Shaping a minibinder against DegU

The target is the transcriptional regulatory protein DegU from a Flavobacteriales bacterium.

Target sequence: MKRIKVAIVEDDRDFRELLQAGIRNDAGIHVIATFPSGDRFLAELADLDADVVVMDINMPGTSGIDCVAKAKPQKPAMQFLMSTVFENPAYIFQALCAGATGYIVKSAPAKDLIAAVHDIHAGGSPMSPAIARSVVASFQGGTSPRILEERLTAKEREVLDGLATGLMYKEIGDKLGVNISTVRTHVRSIYDKLQVHSRADAVKRAYPDGRRP

Starting minibinder: MDYDKLFKEALKESPEELAELVRRMALDYEKSGNEQEAEYVLNRAFKFIQKELTKKQKEEFVEKMLEFIEENQ

All structures here are computed, so every effect on binding is a prediction rather than a measurement.

Does the K31Q+E35D+A38V variant lose affinity for the target? No, predicted affinity is about that of the starting design, which remains the current lead. Binder position 31 makes no steady contact either way, D35 gives up a faint touch on target R146, and V38 in helix 3 meets target V136 as alanine did. The binder shifts, and its E39 loses a salt bridge to target R133 at no evident net cost.

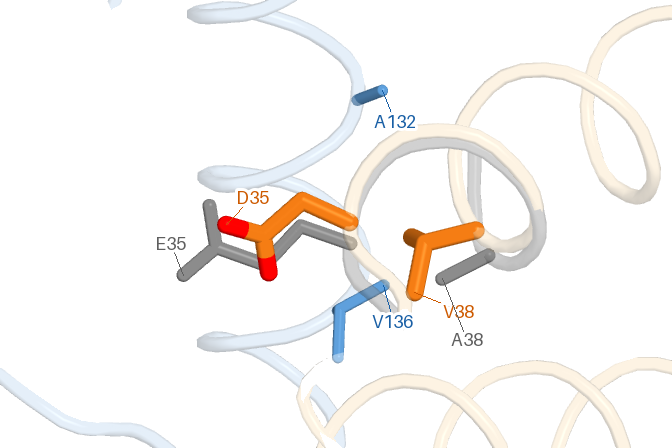
A38V and E35D near target A132 and V136, with the old binder overlaid on the new pose, old side chains in gray, new ones in orange and target residues in blue. Here and below, any dashes link polar atoms that lie close in one sampled model; the text follows the consensus of the predictions, so the two can differ.

If E30F+E39W+Q50N were the only difference from the current lead, would binding remain the same? No, it is predicted to decrease. F30 in helix 2 adds target Q140 to its V136 contact, but W39 trades the R133 salt bridge for contact with P129. The shorter N50 keeps target T101 while losing L96 and a hydrogen bond to the A100 backbone. The new aromatic surface may not repay these losses.

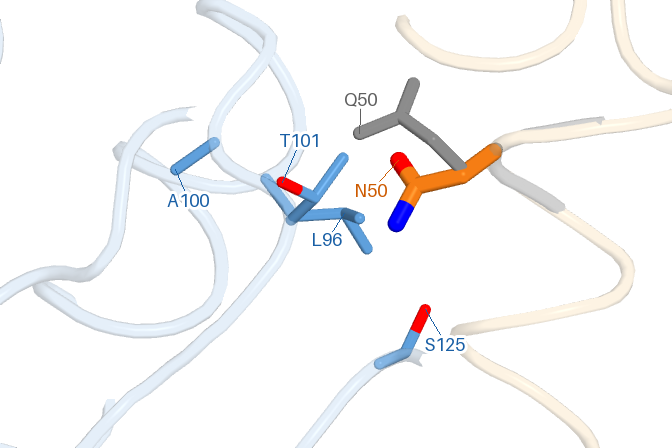
Q50N near target L96, A100, T101 and S125, with the old binder overlaid on the new pose.

Does E39N+L42Q+F46Y make the binder–target association less stable? Yes, the modelled association is far less stable. No reliable placement emerges, so only the old contacts can guide us. On helix 3, E39 pairs with target R133, L42 touches A132 and V135, and F46 nestles among I92, F93, L96, Y103 and M127. Adding polar groups to this largely hydrophobic patch probably buries them without partners.

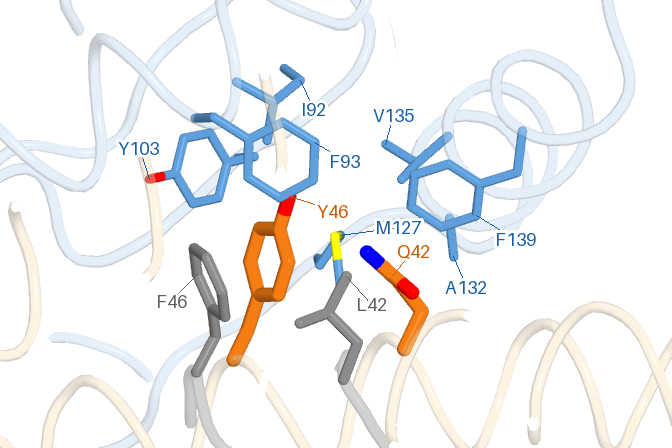
F46Y and L42Q with target I92, F93, Y103, M127, A132, V135 and F139.

Does the E39W+K47R+E59L variant lose affinity? Yes, predicted affinity falls. W39 lies against target P129, A132 and R133 but cannot form a salt bridge, although binder E35 picks one up. R47 swaps a faint touch on target S125 for a hydrogen bond to the G123 backbone, and L59 keeps the C97 contact. Elsewhere, binder L42 leaves A132 and N72 loses its hydrogen bond to the F139 backbone, which may outweigh the gains.

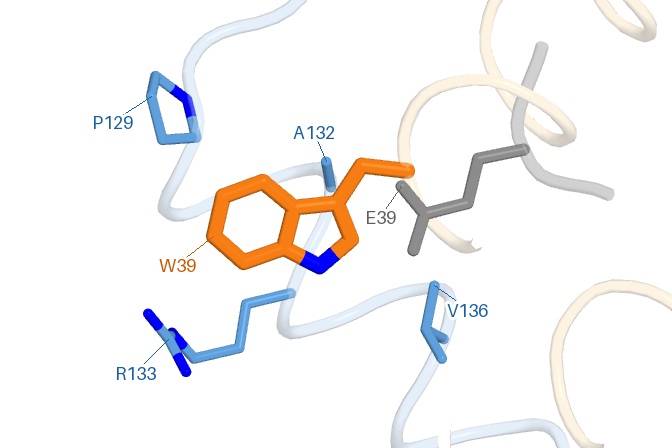
E39W beside target P129, A132, R133 and V136.

With R23K+L42M+F68I as the only difference, would binding remain the same? No, it is predicted to increase, and this variant becomes the current lead. K23 rests on target F139 as arginine did. M42 keeps V135 and exchanges A132 for F139, while I68 in helix 4 brushes F139 where phenylalanine had no steady contact. Flexible methionine may help enclose that ring, though none of these mutations is tested alone.

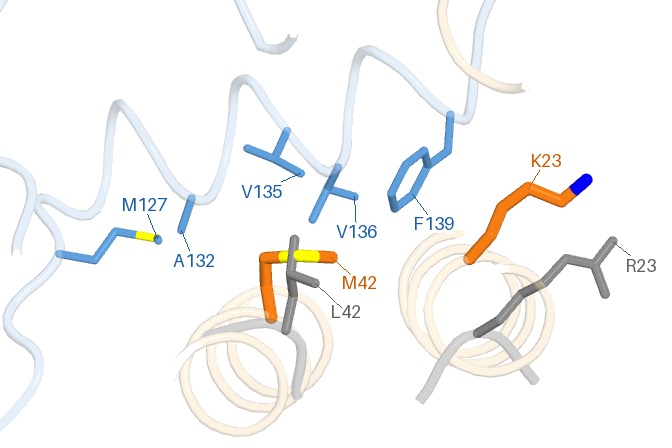
L42M and R23K with target M127, A132, V135, V136 and F139.

Does A26I+E35D+F46M make the association less stable? Yes, predicted stability drops sharply. I26 in helix 2 adds target V136 to its F139 contact, and D35 stays against R133, adding a hydrogen bond through its own backbone. M46, however, no longer reaches target I92, and binder M42 moves from F139 to F93. A slender chain may fill the site around position 46 less well than a flat ring.

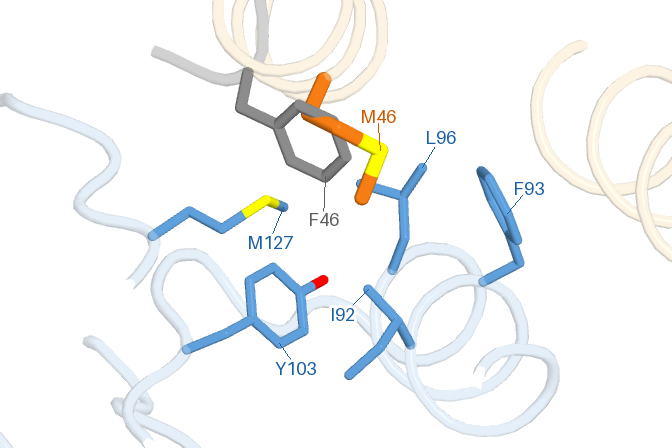
F46M among target I92, F93, L96, Y103 and M127.

Does the A26G+L27V+M65A variant lose affinity? No, predicted affinity is roughly preserved, and the current lead is unchanged. G26 leaves target F139 and only grazes V136, but V27 still meets F139 and Q140, and A65 still meets F93 and F139. Binder I69 also reaches F139, perhaps compensating for the smaller side chains. Binder E30 loses the salt bridge it makes with target R133 in the current lead, without an apparent net penalty.

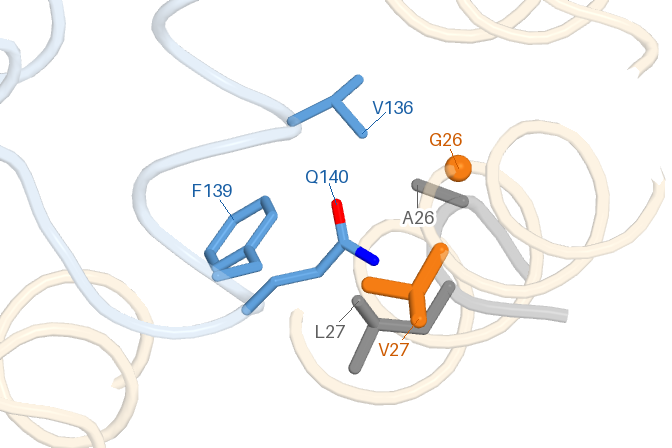
L27V and A26G beside target V136, F139 and Q140.

If E30I+L66Y+N72Q were the only difference, would binding remain the same? No, a large decrease is predicted. I30 keeps target V136 but forfeits the R133 salt bridge. On helix 4, Y66 retains A90 and adds hydrogen bonds to its backbone and to Q94, while Q72 touches F139 without asparagine's backbone hydrogen bond. Binder E35 and E59 also lose their contacts with R133 and C97. New hydrogen bonds alone do not ensure better predicted binding.

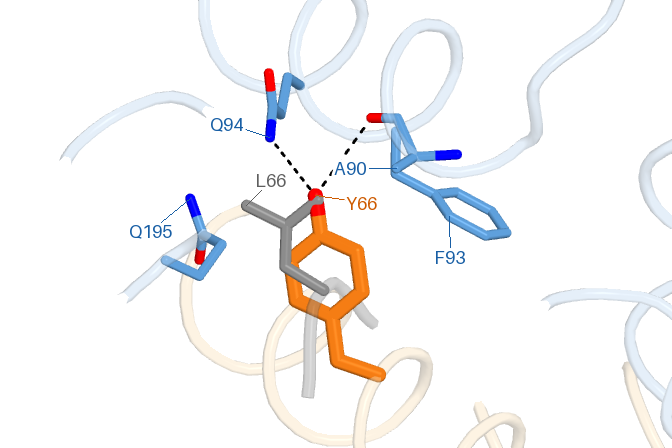
L66Y with target A90, F93, Q94 and Q195.

Does E35D+I49A+L66F make the association less stable? Yes, it is computed to be much less stable. D35 loses target R133, and A49 hardly reaches L96, which isoleucine covered. F66 adds F93 to its A90 contact, but binder Q50 leaves T101, E59 leaves C97 and E30 loses its salt bridge. Alanine is plausibly too small to cover L96, and the larger ring at 66 may disturb the fit.

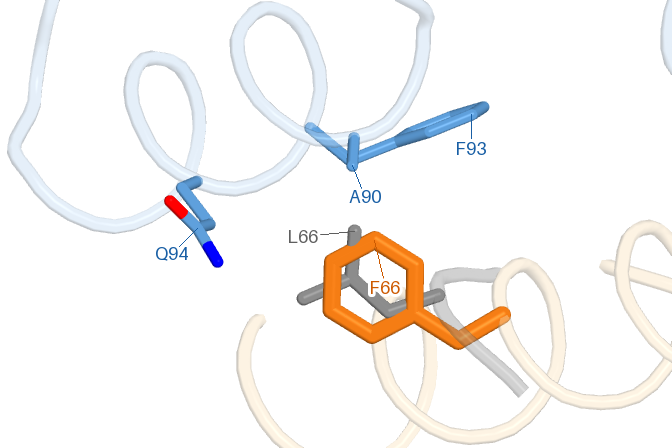
L66F beside target A90, F93 and Q94.

Does the F46K+K47M+Q73D variant lose affinity? Yes, the predicted loss is large, and the binder cannot be placed with confidence. In the current lead, K47 lies against target S125 and the terminal Q73 has no steady partner. The likeliest cause is F46K, which puts a positive charge where an aromatic ring sat among hydrophobic target side chains.

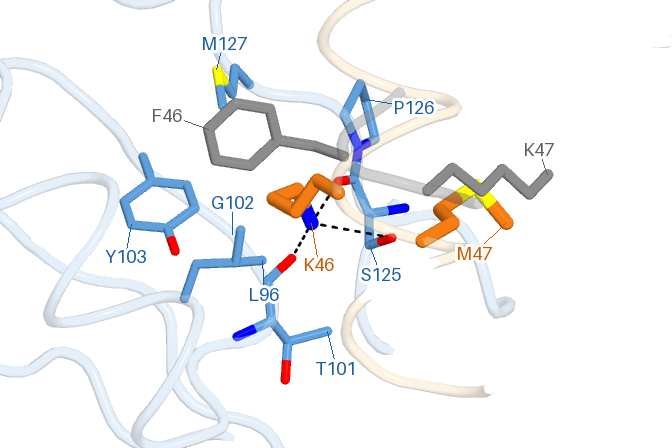
F46K and K47M with target L96, T101, G102, Y103, S125, P126 and M127.

Would binding remain the same with E30F+L66I+I69K? No, it is expected to decrease greatly. F30 touches target V136 and A137 but has no charge for R133, and I66 moves from A90 to F93. Isoleucine at 69 rested on F93 and S138, whereas lysine finds no steady partner. The binder shifts, and its N72 loses the hydrogen bond to F139. Removing a hydrophobic support may loosen this end of helix 4.

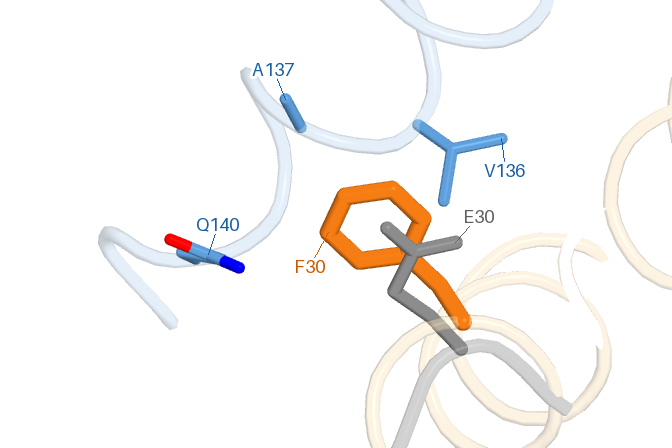
E30F near target V136, A137 and Q140, with the old binder overlaid on the new pose.

Does F46W+Q50M+V62L make the association less stable? Yes, modelled stability is far lower. W46 gains target S125 but loses F93. M50 keeps L96 and T101 and adds S125, but lacks glutamine's hydrogen bond to the A100 backbone. L62 meets F93 and C97 just as valine did. The extra bulk may unsettle helix 3, since binder E35 and E39 lose contact with R133 and A132, respectively.

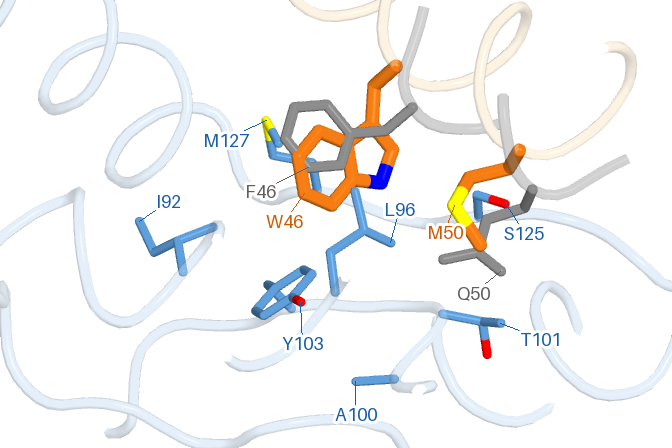
F46W and Q50M with target I92, L96, A100, T101, Y103, S125 and M127.

Does the K23R+E30H+E39D variant lose affinity? Yes, predicted affinity declines. R23 stays on target F139, and H30 keeps V136 but trades the R133 salt bridge for a hydrogen bond to Q140. The shorter D39 preserves its own salt bridge, yet no longer lies snugly against R133. Binder E35 leaves R133 too, and A26 leaves F139. A thinner hold on the arginine may contribute.

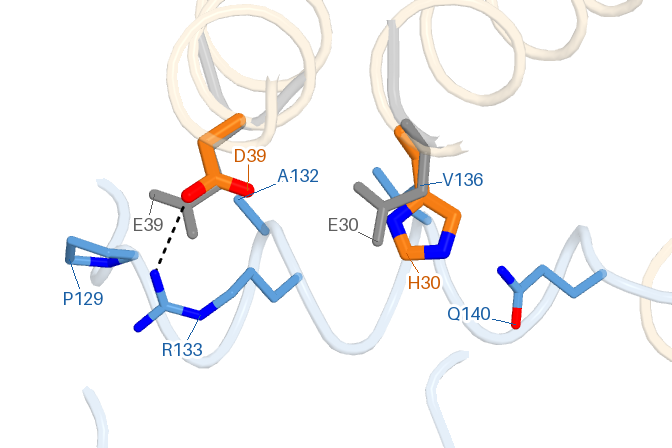
E39D and E30H near target P129, A132, R133, V136 and Q140, with the old binder overlaid on the new pose.

If A26V+E39D+I49E were the only difference, would binding remain the same? No, a steep decrease is predicted. V26 adds target V136 alongside F139, and D39 keeps the R133 salt bridge but loses A132. E49 abandons L96 and only skims C97, while binder F46 loses Y103, F61 loses F93 and E59 loses C97. A carboxylate probably suits this hydrophobic region poorly and unsettles its neighbours.

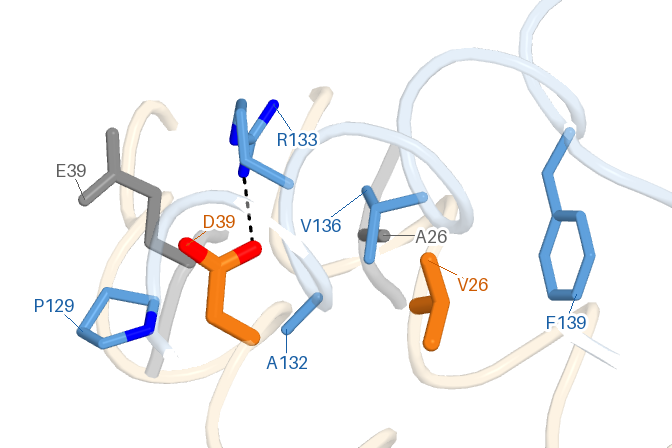
E39D and A26V with target P129, A132, R133, V136 and F139.

Does K31Q+N43S+I49V make the association less stable? No, it is predicted to become more stable, and this variant becomes the current lead. Position 31 still makes no steady contact. S43 lightly touches target S125 and M127, where asparagine pressed on M127, and V49 keeps L96. The binder settles differently, bringing its M42 onto V136 and F61 onto L96. Modest trimming on helix 3 may allow a closer fit, though the credit cannot be divided.

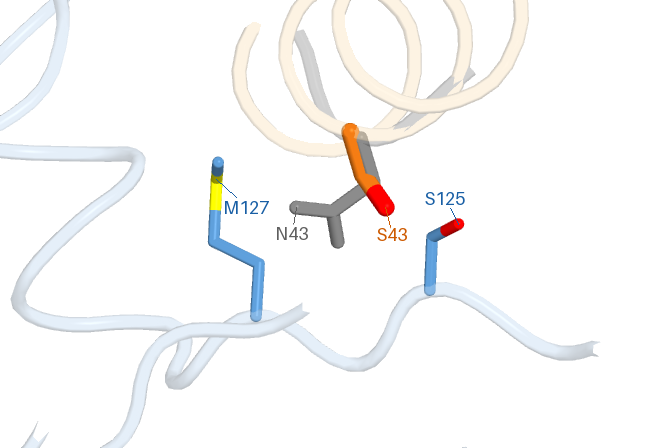
N43S near target S125 and M127, with the old binder overlaid on the new pose.

Does the E13K+E17K+I69T variant lose affinity? Yes, predicted affinity falls greatly. Binder positions 13 and 17, in helices 1 and 2, make no steady target contact with either charge. I69 touches target P89, F93 and S138, and the smaller, polar threonine keeps none of them. The binder shifts and its F61 leaves F93. Lost hydrophobic contact is a likely cause, although the charge reversals could also matter.

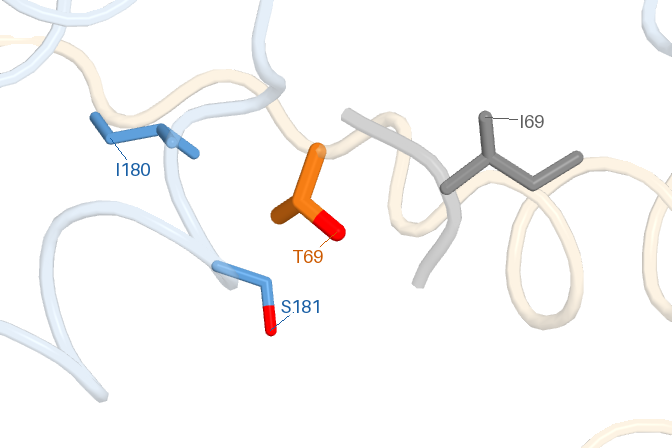
I69T with target I180 and S181, and the old binder overlaid on the new pose.

The best design overall carries R23K+L42M+F68I together with K31Q+N43S+I49V. It has a confidently modelled interface and is predicted to bind far better than the starting design.

Final minibinder: MDYDKLFKEALKESPEELAELVKRMALDYEQSGNEQEAEYVMSRAFKFVQKELTKKQKEEFVEKMLEIIEENQ

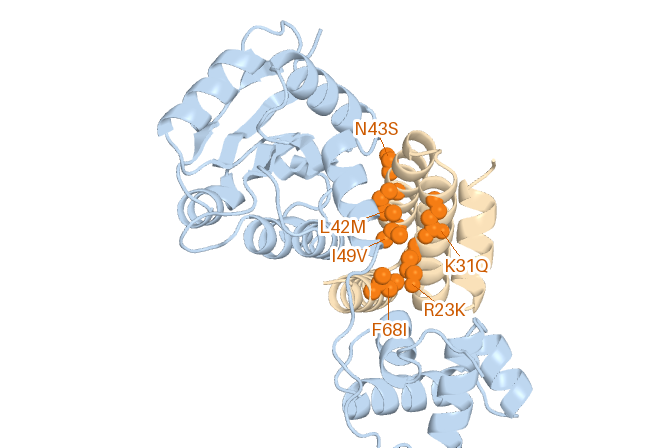
The whole final complex, with the target in pale blue, the binder in pale orange and side chains that differ from the start as orange spheres.

What, then, does this target want from a binder? Since the mutations come in groups, preferences at single positions are inferences. The predictions favor hydrophobic cover for target F93, L96 and F139. Binder F46 sits at the centre, and every variant with tyrosine, methionine, lysine or tryptophan there fares far worse. They also favor flexible M42 against target V135, V136 and F139, a small S43, and a branched hydrophobic side chain at 49 for L96, with valine in the best design.

Along helix 4, the predictions favor keeping L66 against target A90 and I69 against P89, F93 and S138. Binder F61 and V62 add cover for F93, and N72 offers hydrogen bonds to the target backbone. Glutamates at 30 and 39 suit the region around target R133: every variant replacing either does worse, although a single salt bridge can lapse without net cost. Binder positions 26, 27 and 65 tolerate smaller side chains together. The choices to avoid are charged or polar side chains at 46, 49 and 69, alanine at 49, and aromatic rings at 30, 39 and 66.